# Fitting an antibody to a bacterial monooxygenase

How does a binder cover exposed hydrophobic side chains when charged ones lie among them? This site on a bacterial antibiotic biosynthesis monooxygenase mixes leucine, phenylalanine and proline with glutamates, which are costly to take out of water.

Target sequence: MIARHWRGWTTPENADAYESLLLTHILPGIEKIEGHCGGYLLRKDEPSEVEFIVLNLFDSLDAVKRFAGPDYSVALFEPEALALLSRVETAASHYEVRRAGSSDPDGK

Starting antibody Fv: VH: QITLKESGPTLVKPTQTLTLTCTFSGFPFVNSGAVISWIRQPPGKALEWLALIGSFGVISNNPSLKSRLTVTKDTSKNQVVLTMTNMDPVDTATYYCAREGGFSEDVYWGQGTLVTVSS VL: DIQMTQSPSSLSTSVGDRVTITCRASQGIINLLAWYQQKPGKAPKLLIYEANKLASGVASRFSGSGSGTDFTFTISSLQPEDVATYFCQQLGLKEWTFGQGTKLEIK

This is the structural model for those sequences.
């Protein structure tokens, strides 16, 4: 299982709009990719900017490539999302998942 | 046959409000993630981006003009509307609307409309 | 505000010469930069998108390079029909801003 980690920032004024765009339009689209296994959207509010971390889990690197193409470390953006962002990481980082914990008794 | 066309007054007096309509056809806009931008160009001068509106309702404005600009859309009419308040002779320009793709060569401009601001 | 600084503001050179125009962004914009050609009385024409991709039907003498903040547009061998004003535009973050333009003339 591969975790794809990306980070971007908005102004405080754009943060709620960007989160809504992610939750209602962008992330649902990513979840439809064959081999997508789950993910997290993380948010940290600071006085001058709001940080977002998008962490998507894929069953293989091939699944990551189905989403991101052969140059899979390059970050992908929809034009409307970019209009809300003030700063972005230009690359996504990829990690091999060595353990996924669960508090669900059936979830391992 | 993707088209965009600007319409509205060609002559405006100082202090009046300008309203321009962009009517577009030939591409799917609704829920596309695409944006429509307004751009102007004073005669013989550089292009100046004014504002955009996205298919999901995201709006961004040129910060130097934000207090004067309003952008709205009516997707049932395939229209985007720009309103610019307190017009001045320095606002005389050709005004364009454009579909801009960010990651795509699918960029389409209207023909532009010259708006003259004079007494 | 994301500022785009385009250089030079004007350029006069000979047919067959290599032309180089630069744009610098005030912050990182990835590769989300377009280059346009504009002839008098016409809307801009897209030449290059995503910093280095040639638009369909555009001559191969045009090219773009760069990422992040520093971008370069090149005409490998200037032709008479390339007399125009050239603009960069960042299409990536918050404000979708243009460079000031470069007026290109033939000596």
């Amino acid at each position: 299982m591969i975790a794809r980690h990306w980070r971007g920032w908005t102004t405080p004024e754009n943060a709620d709009a960007y989160e809504s765009l992610l939750l209602t339009h962008i992330l649902p689209g990513i979840e439809k990719i064959e081999g997508h296994c789950g993910g997290y959207l993380l948010r940290k509010d600071e006085p001058s900017e709001v940080e977002f971390i998008v962490l998507n889990l894929f069953d293989s690197l091939d699944a990551v490539k189905r989403f991101a193409g052969p140059d899979y470390s390059v970050a992908l953006f929809e034009p409307e999302a970019l209009a809300l962002l003030s700063r972005v990481e230009t690359a996504a980082s990829h990690y091999e998942v060595r353990r996924a914990g669960s508090s669900d008794p059936d979830g391992k | 046959q993707i088209t965009l066309k600007e319409s509205g007054p060609t002559l405006v007096k100082p202090t009046q409000t300008l309203t321009l309509t962009c009517t577009f056809s030939g591409f799917p806009f609704v829920n596309s993630g695409a944006v429509i931008s307004w751009i102007r160009q004073p005669p013989g001068k550089a292009l100046e981006w004014l504002a955009l509106i996205g298919s999901f309702g995201v709006i961004s404005n040129n910060p130097s003009l934000k207090s004067r600009l309003t952008v709205t859309k009516d997707t049932s009419k395939n229209q985007v509307v720009l309103t610019m308040t307190n017009m001045d002779p320095v606002d005389t320009a050709t005004y364009y609307c454009a579909r801009e793709g960010g990651f795509s060569e699918d960029v389409y401009w209207g023909q532009g409309t010259l708006v003259t601001v004079s007494s | 505000d994301i500022q785009m600084t385009q250089s030079p503001s004007s350029l006069s050179t000979s047919v067959g010469d290599r032309v180089t125009i630069t744009c610098r962004a005030s912050q990182g914009i990835i590769n989300l930069l377009a280059w346009y050609q504009q002839k008098p009385g016409k809307a801009p024409k897209l030449l290059i998108y995503e910093a280095n991709k040639l638009a369909s039907g555009v001559a191969s003498r045009f090219s773009g390079s760069g990422s992040g903040t520093d971008f370069t547009f090149t005409i490998s061998s200037l032709q008479p029909e390339d007399v125009a004003t050239y603009f960069c535009q960042q299409l990536g973050l918050k404000e979708w801003t243009f460079g000031q333009g470069t007026k290109l003339e033939i000596k």

All structures and outcomes here come from computed predictions of the interface, not from measurements. Antibody residues carry H: for the heavy chain or L: for the light chain and are numbered sequentially along each. Target residues have no prefix. Each mutant is made from and compared with the current lead, initially the starting Fv.

## The heavy-chain loops around Pro79 and Glu80

What does H:V58R do in CDR-H2? It is predicted to weaken binding greatly. H:Val58 rests against Glu80 and Leu84, and its backbone hydrogen-bonds to Glu80. The mutant cannot be placed reliably, so its contacts are unknown, but arginine is probably too large for this spot. Valine stays.

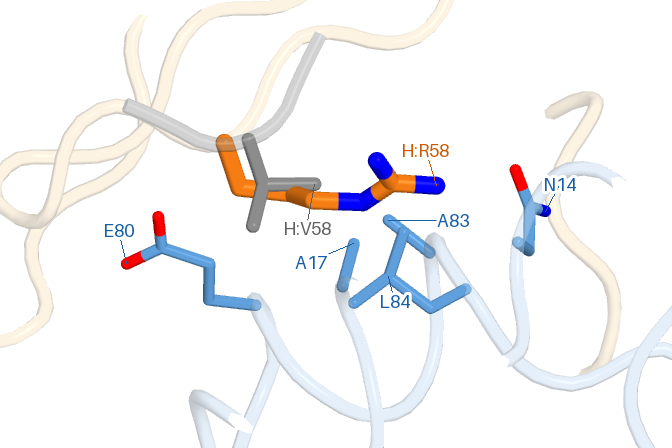
H:V58R is overlaid on the earlier pose near Glu80, Ala83 and Leu84, with the old side chain gray, the new one orange and target residues blue. Only one of the repeated predictions is pictured each time, with dashes for its possible hydrogen bonds; the text goes by what most predictions agree on, which may be fewer bonds.

How does H:E100Y fare in CDR-H3? The modelled interface improves greatly, and this mutant becomes the current lead. H:Glu100 has no lasting target contact, whereas tyrosine lies against Pro79. The H:Ser32 backbone also gains a hydrogen bond to His25, while a few contacts lapse, including H:Leu52 with Ala83. Covering proline with a ring and removing a negative charge near an acidic surface may both help.

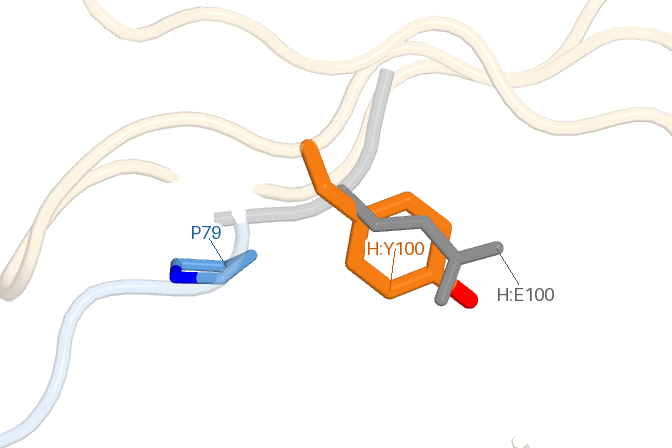
H:E100Y is shown beside Pro79, with the old binder overlaid on the new pose.

What follows from H:G101D, one position along? Predicted binding is weaker, so glycine stays. Both residues only graze Pro79, and the contacts do not explain the loss. Repulsion from the target's glutamates is one possibility.

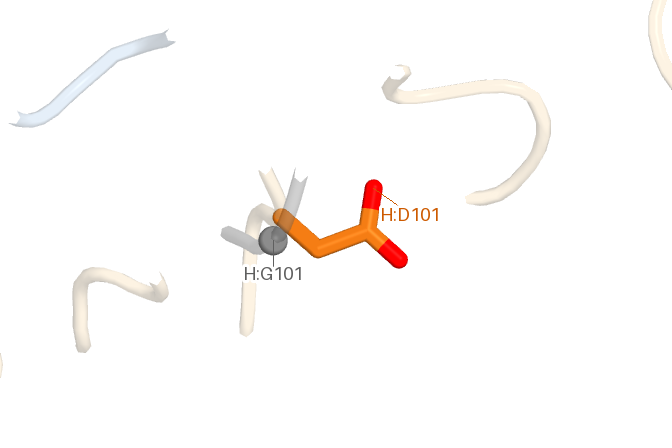
H:G101D is shown with no target residue near enough to draw.

What happens with H:G54K in CDR-H2? The modelled interaction gets much weaker, and the mutation is dropped. H:Gly54 makes only glancing contact with Glu80, and the lysine mutant has no dependable pose. Although lysine is opposite in charge to Glu80, its bulk may distort the loop whose backbone holds that glutamate.

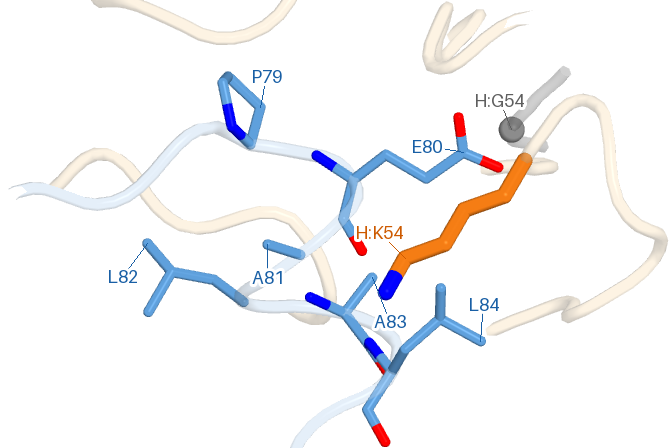
H:G54K is overlaid on the earlier pose beside the stretch from Pro79 to Leu84.

How do H:G101Y and H:S104F act together? This mutant is predicted to bind much more tightly and becomes the current lead. H:Tyr101 merely brushes Pro79, as glycine does. H:Ser104 has no stable partner, but phenylalanine there reaches Phe77, Glu78, Pro79 and Leu82. CDR-H1 also gains backbone hydrogen bonds to His25 and Glu80. Burial of the largely hydrophobic patch is a plausible cause, though this pair alone cannot assign credit.

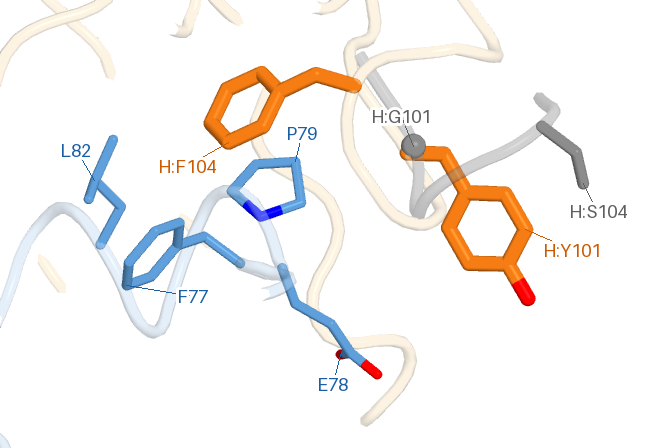
H:S104F and H:G101Y are shown with Phe77, Glu78, Pro79 and Leu82, the old binder overlaid on the new pose.

What does shortening a side chain with H:V58A do? It is predicted to strengthen binding and joins the current lead. Alanine keeps valine's contacts with Glu80, Ala83 and Leu84, including the backbone hydrogen bond. H:Leu52 regains Ala83 and L:Trp96 meets Leu82, although H:Ser55 loses one hydrogen bond to Glu80 and L:Ile30 leaves Leu82. A smaller residue may let the surfaces settle closer, which also fits the arginine result.

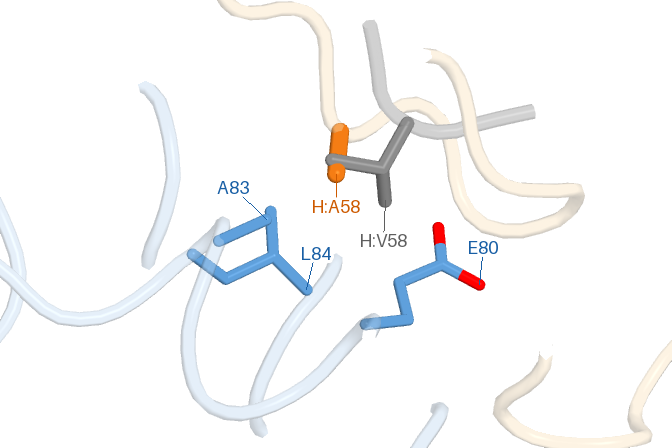
H:V58A is shown with Glu80, Ala83 and Leu84.

## The flanks near Leu76, Leu21 and Leu82

What comes of pairing H:L52I with H:F103V? The modelled interface deteriorates, and neither mutation is kept. H:Leu52 sits against Ala83, which isoleucine scarcely reaches. H:Phe103 covers Leu76 and Glu78, whereas valine only skims Phe77. H:Phe104 also loses Phe77, and new contacts with Thr24 and His25 apparently do not compensate. Either mutation could be responsible.

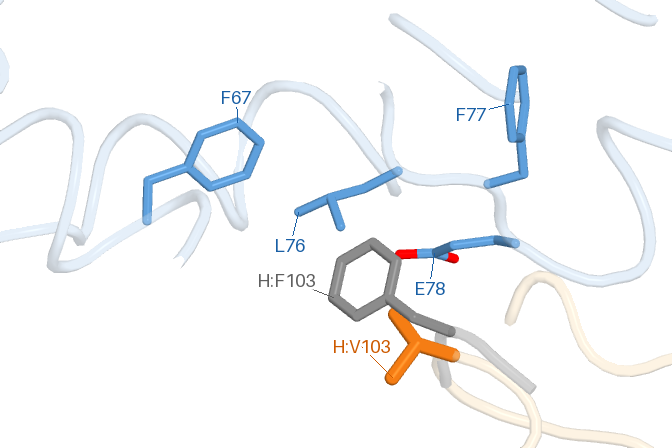
H:F103V is shown with Phe67, Leu76, Phe77 and Glu78.

How does H:Y101S compare? Predicted binding is about the same, and the current lead stands. Tyrosine and serine both hardly meet Pro79, so the ring seems to add little. A few contacts elsewhere, including H:Leu52 with Ala83, disappear without evident cost.

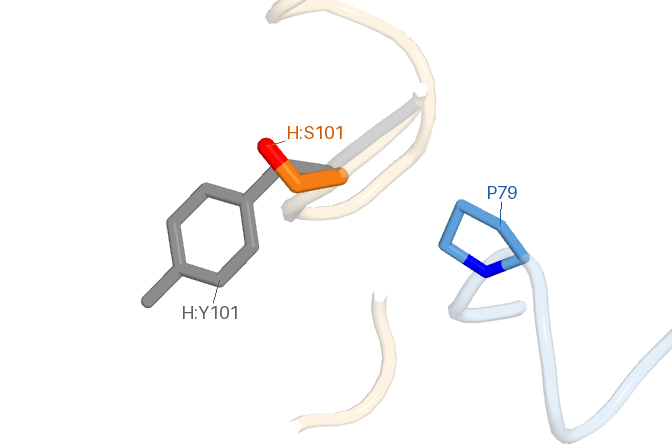
H:Y101S is shown near Pro79.

What is the effect of H:F56V in CDR-H2? The modelled interaction is essentially unchanged, and phenylalanine stays. H:Phe56 lies against Ser20, Leu21 and Glu80. Valine trades the first two for Ala17 but keeps both the packing and the backbone hydrogen bond with Glu80, which may matter more.

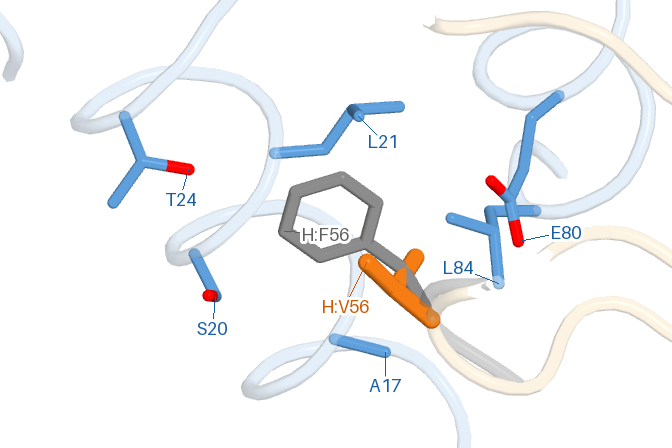
H:F56V is shown with Ala17, Ser20, Leu21 and Glu80.

What does L:L91F do in CDR-L3? It leaves predicted binding about level and is not carried forward. Leucine sits at the edge of contact with Leu82, and the larger ring engages it no further.

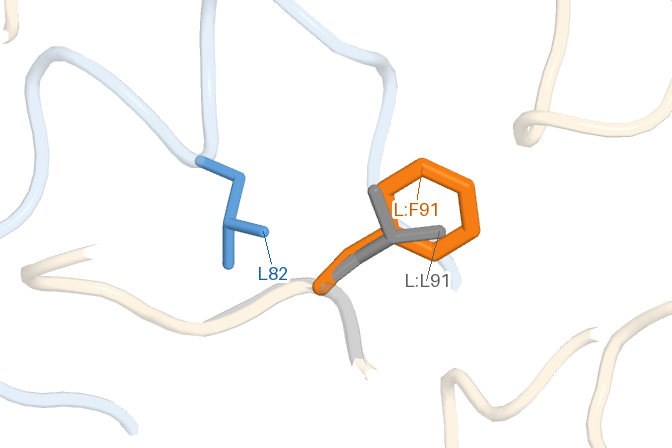
L:L91F is shown near Leu82.

What happens when H:Y101F removes a hydroxyl group? The modelled interface holds steady, and tyrosine remains. Either ring only brushes Pro79 and no other contact shifts, suggesting that the hydroxyl has no role at the interface.

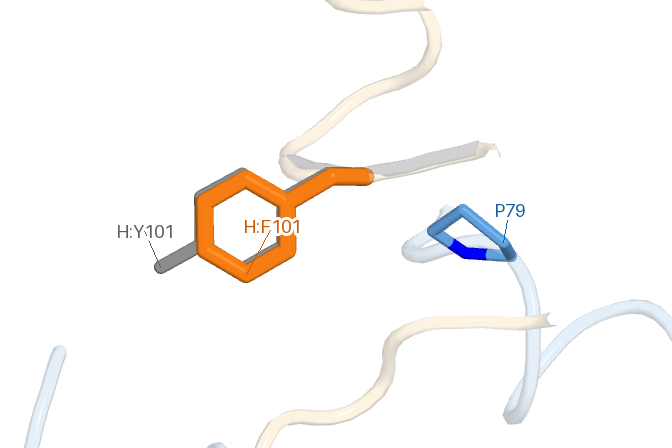
H:Y101F is shown near Pro79.

How does the combination of H:F56E and H:F103A fare? It is predicted to bind far more weakly and is set aside. It removes one ring from Ser20, Leu21 and Glu80 and another from Leu76 and Glu78. No reliable pose emerges, and this mutant cannot separate the two effects.

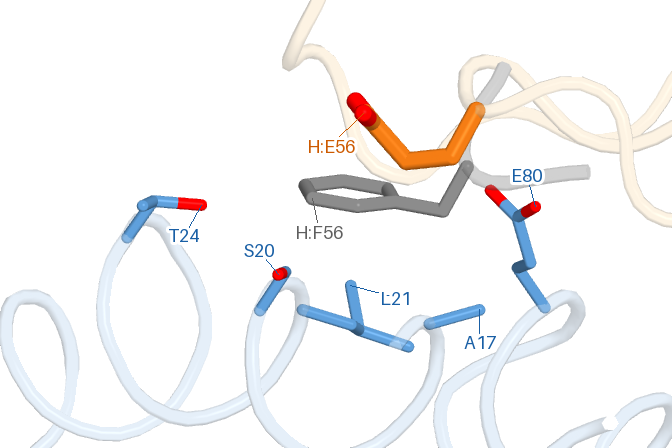
H:F56E from the double mutant is overlaid on the earlier pose near Ser20, Leu21 and Glu80.

What does H:F103G do alone? Predicted binding is weaker, so phenylalanine is retained. Glycine gives up Leu76 and Glu78 and has only marginal contact with Pro79. The backbone hydrogen bond between H:Gly33 and Glu80 also goes, although H:Ser55 gains a bond to that glutamate. The ring probably supplies useful packing, consistent with the mutants carrying valine or alanine here.

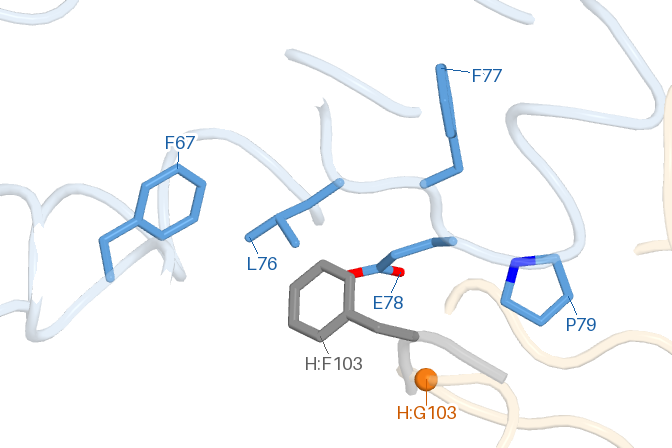
H:F103G is shown with Leu76, Phe77, Glu78 and Pro79.

And H:F56E by itself? The modelled interface deteriorates sharply, and the current lead is unchanged. The ring's contacts with Ser20, Leu21 and Glu80 give way to an uncertain pose, so this mutation could suffice to explain the double mutant's loss. Since valine is tolerated, the likely problem is a negative charge beside Glu80, more than the missing ring.

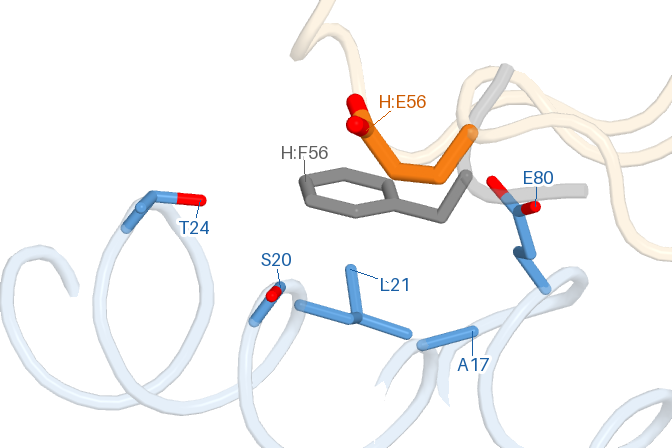
H:F56E is overlaid on the earlier pose near Ala17, Ser20, Leu21 and Glu80.

What about H:F56M at the same position? Predicted binding hardly changes, and the mutation is not adopted. Methionine reproduces phenylalanine's contacts with Ser20, Leu21 and Glu80, including the backbone hydrogen bond. H:Asn31 gains hydrogen bonds to Thr24, while contacts with Ala83 and Leu82 lapse elsewhere. A flexible nonpolar chain appears to serve as well as a ring.

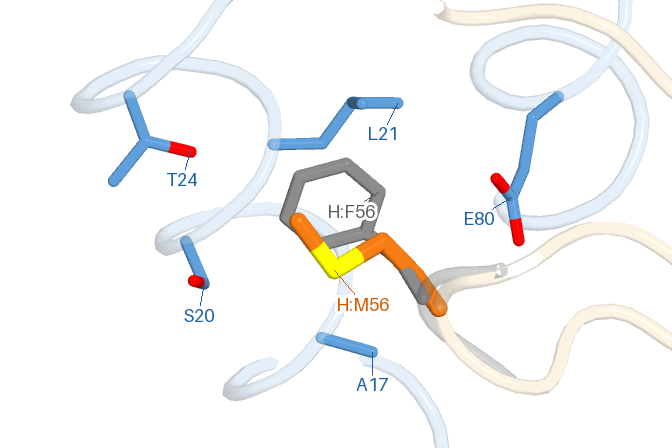
H:F56M is shown with Ser20, Leu21, Thr24 and Glu80.

## The rim at CDR-H3 and CDR-L2

What does restoring glycine with H:Y101G do? The modelled interaction stays about as strong, and the current lead keeps tyrosine. Neither residue does more than graze Pro79, though a few contacts elsewhere drop away. Because H:Phe104 is still present, this suggests that H:S104F supplies most of the gain from the earlier pair.

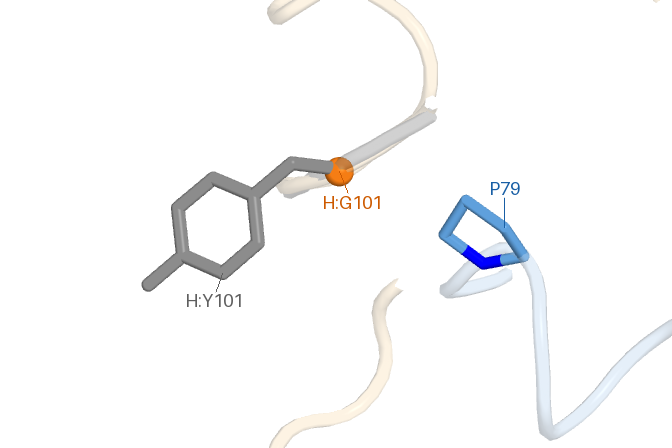
H:Y101G is shown near Pro79.

What results when L:E50Q removes a charge in CDR-L2? Predicted binding is much the same, so glutamate stays. Both side chains come only just within reach of Leu76, and charge seems to matter little at this edge.

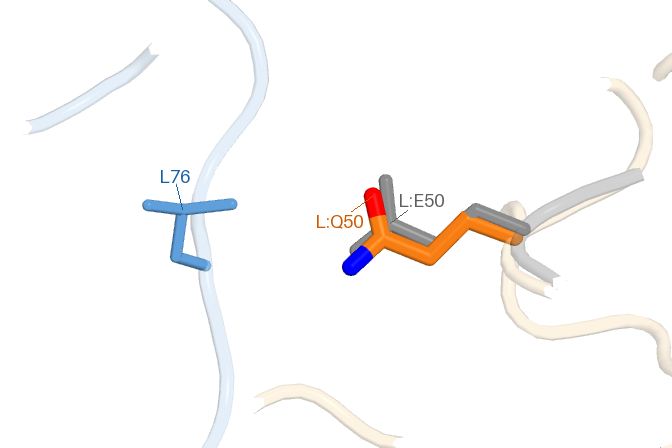
L:E50Q is shown near Leu76.

## The whole interface

The best design overall carries H:V58A, H:E100Y, H:G101Y and H:S104F, with the light chain unchanged. Its interface is modelled with confidence, and it is predicted to bind much more tightly than the start.

Final sequence: VH: QITLKESGPTLVKPTQTLTLTCTFSGFPFVNSGAVISWIRQPPGKALEWLALIGSFGAISNNPSLKSRLTVTKDTSKNQVVLTMTNMDPVDTATYYCARYYGFFEDVYWGQGTLVTVSS VL: DIQMTQSPSSLSTSVGDRVTITCRASQGIINLLAWYQQKPGKAPKLLIYEANKLASGVASRFSGSGSGTDFTFTISSLQPEDVATYFCQQLGLKEWTFGQGTKLEIK

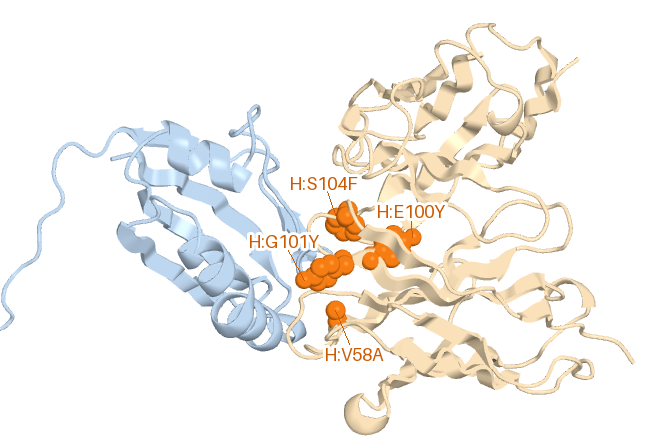
The final complex shows the target in pale blue and the binder in pale orange, with side chains that differ from the start as orange spheres.

The predictions favor a binder that holds Glu80 with backbone hydrogen bonds, from H:Gly33 and from H:Ser55 through H:Ala58, and covers the surrounding surface with nonpolar side chains. In CDR-H3 they favor aromatic rings: H:Tyr100 on Pro79, H:Phe103 on Leu76 and Glu78, and H:Phe104 across Phe77 to Pro79 and Leu82. In CDR-H2 they favor glycine at H:54, a small residue such as alanine at H:58, and a nonpolar one at H:56, where phenylalanine, valine and methionine fare alike. L:Ile30, L:Leu32, L:Leu93 and L:Trp96 add hydrophobic contacts, though no mutant tests them.

H:101 accepts every uncharged residue tried, and L:50 and L:91 each tolerate the one substitution made. The predictions argue against acidic residues at H:56, H:100 and H:101, against long basic ones at H:54 and H:58 despite the nearby glutamate, and against stripping the ring from H:103.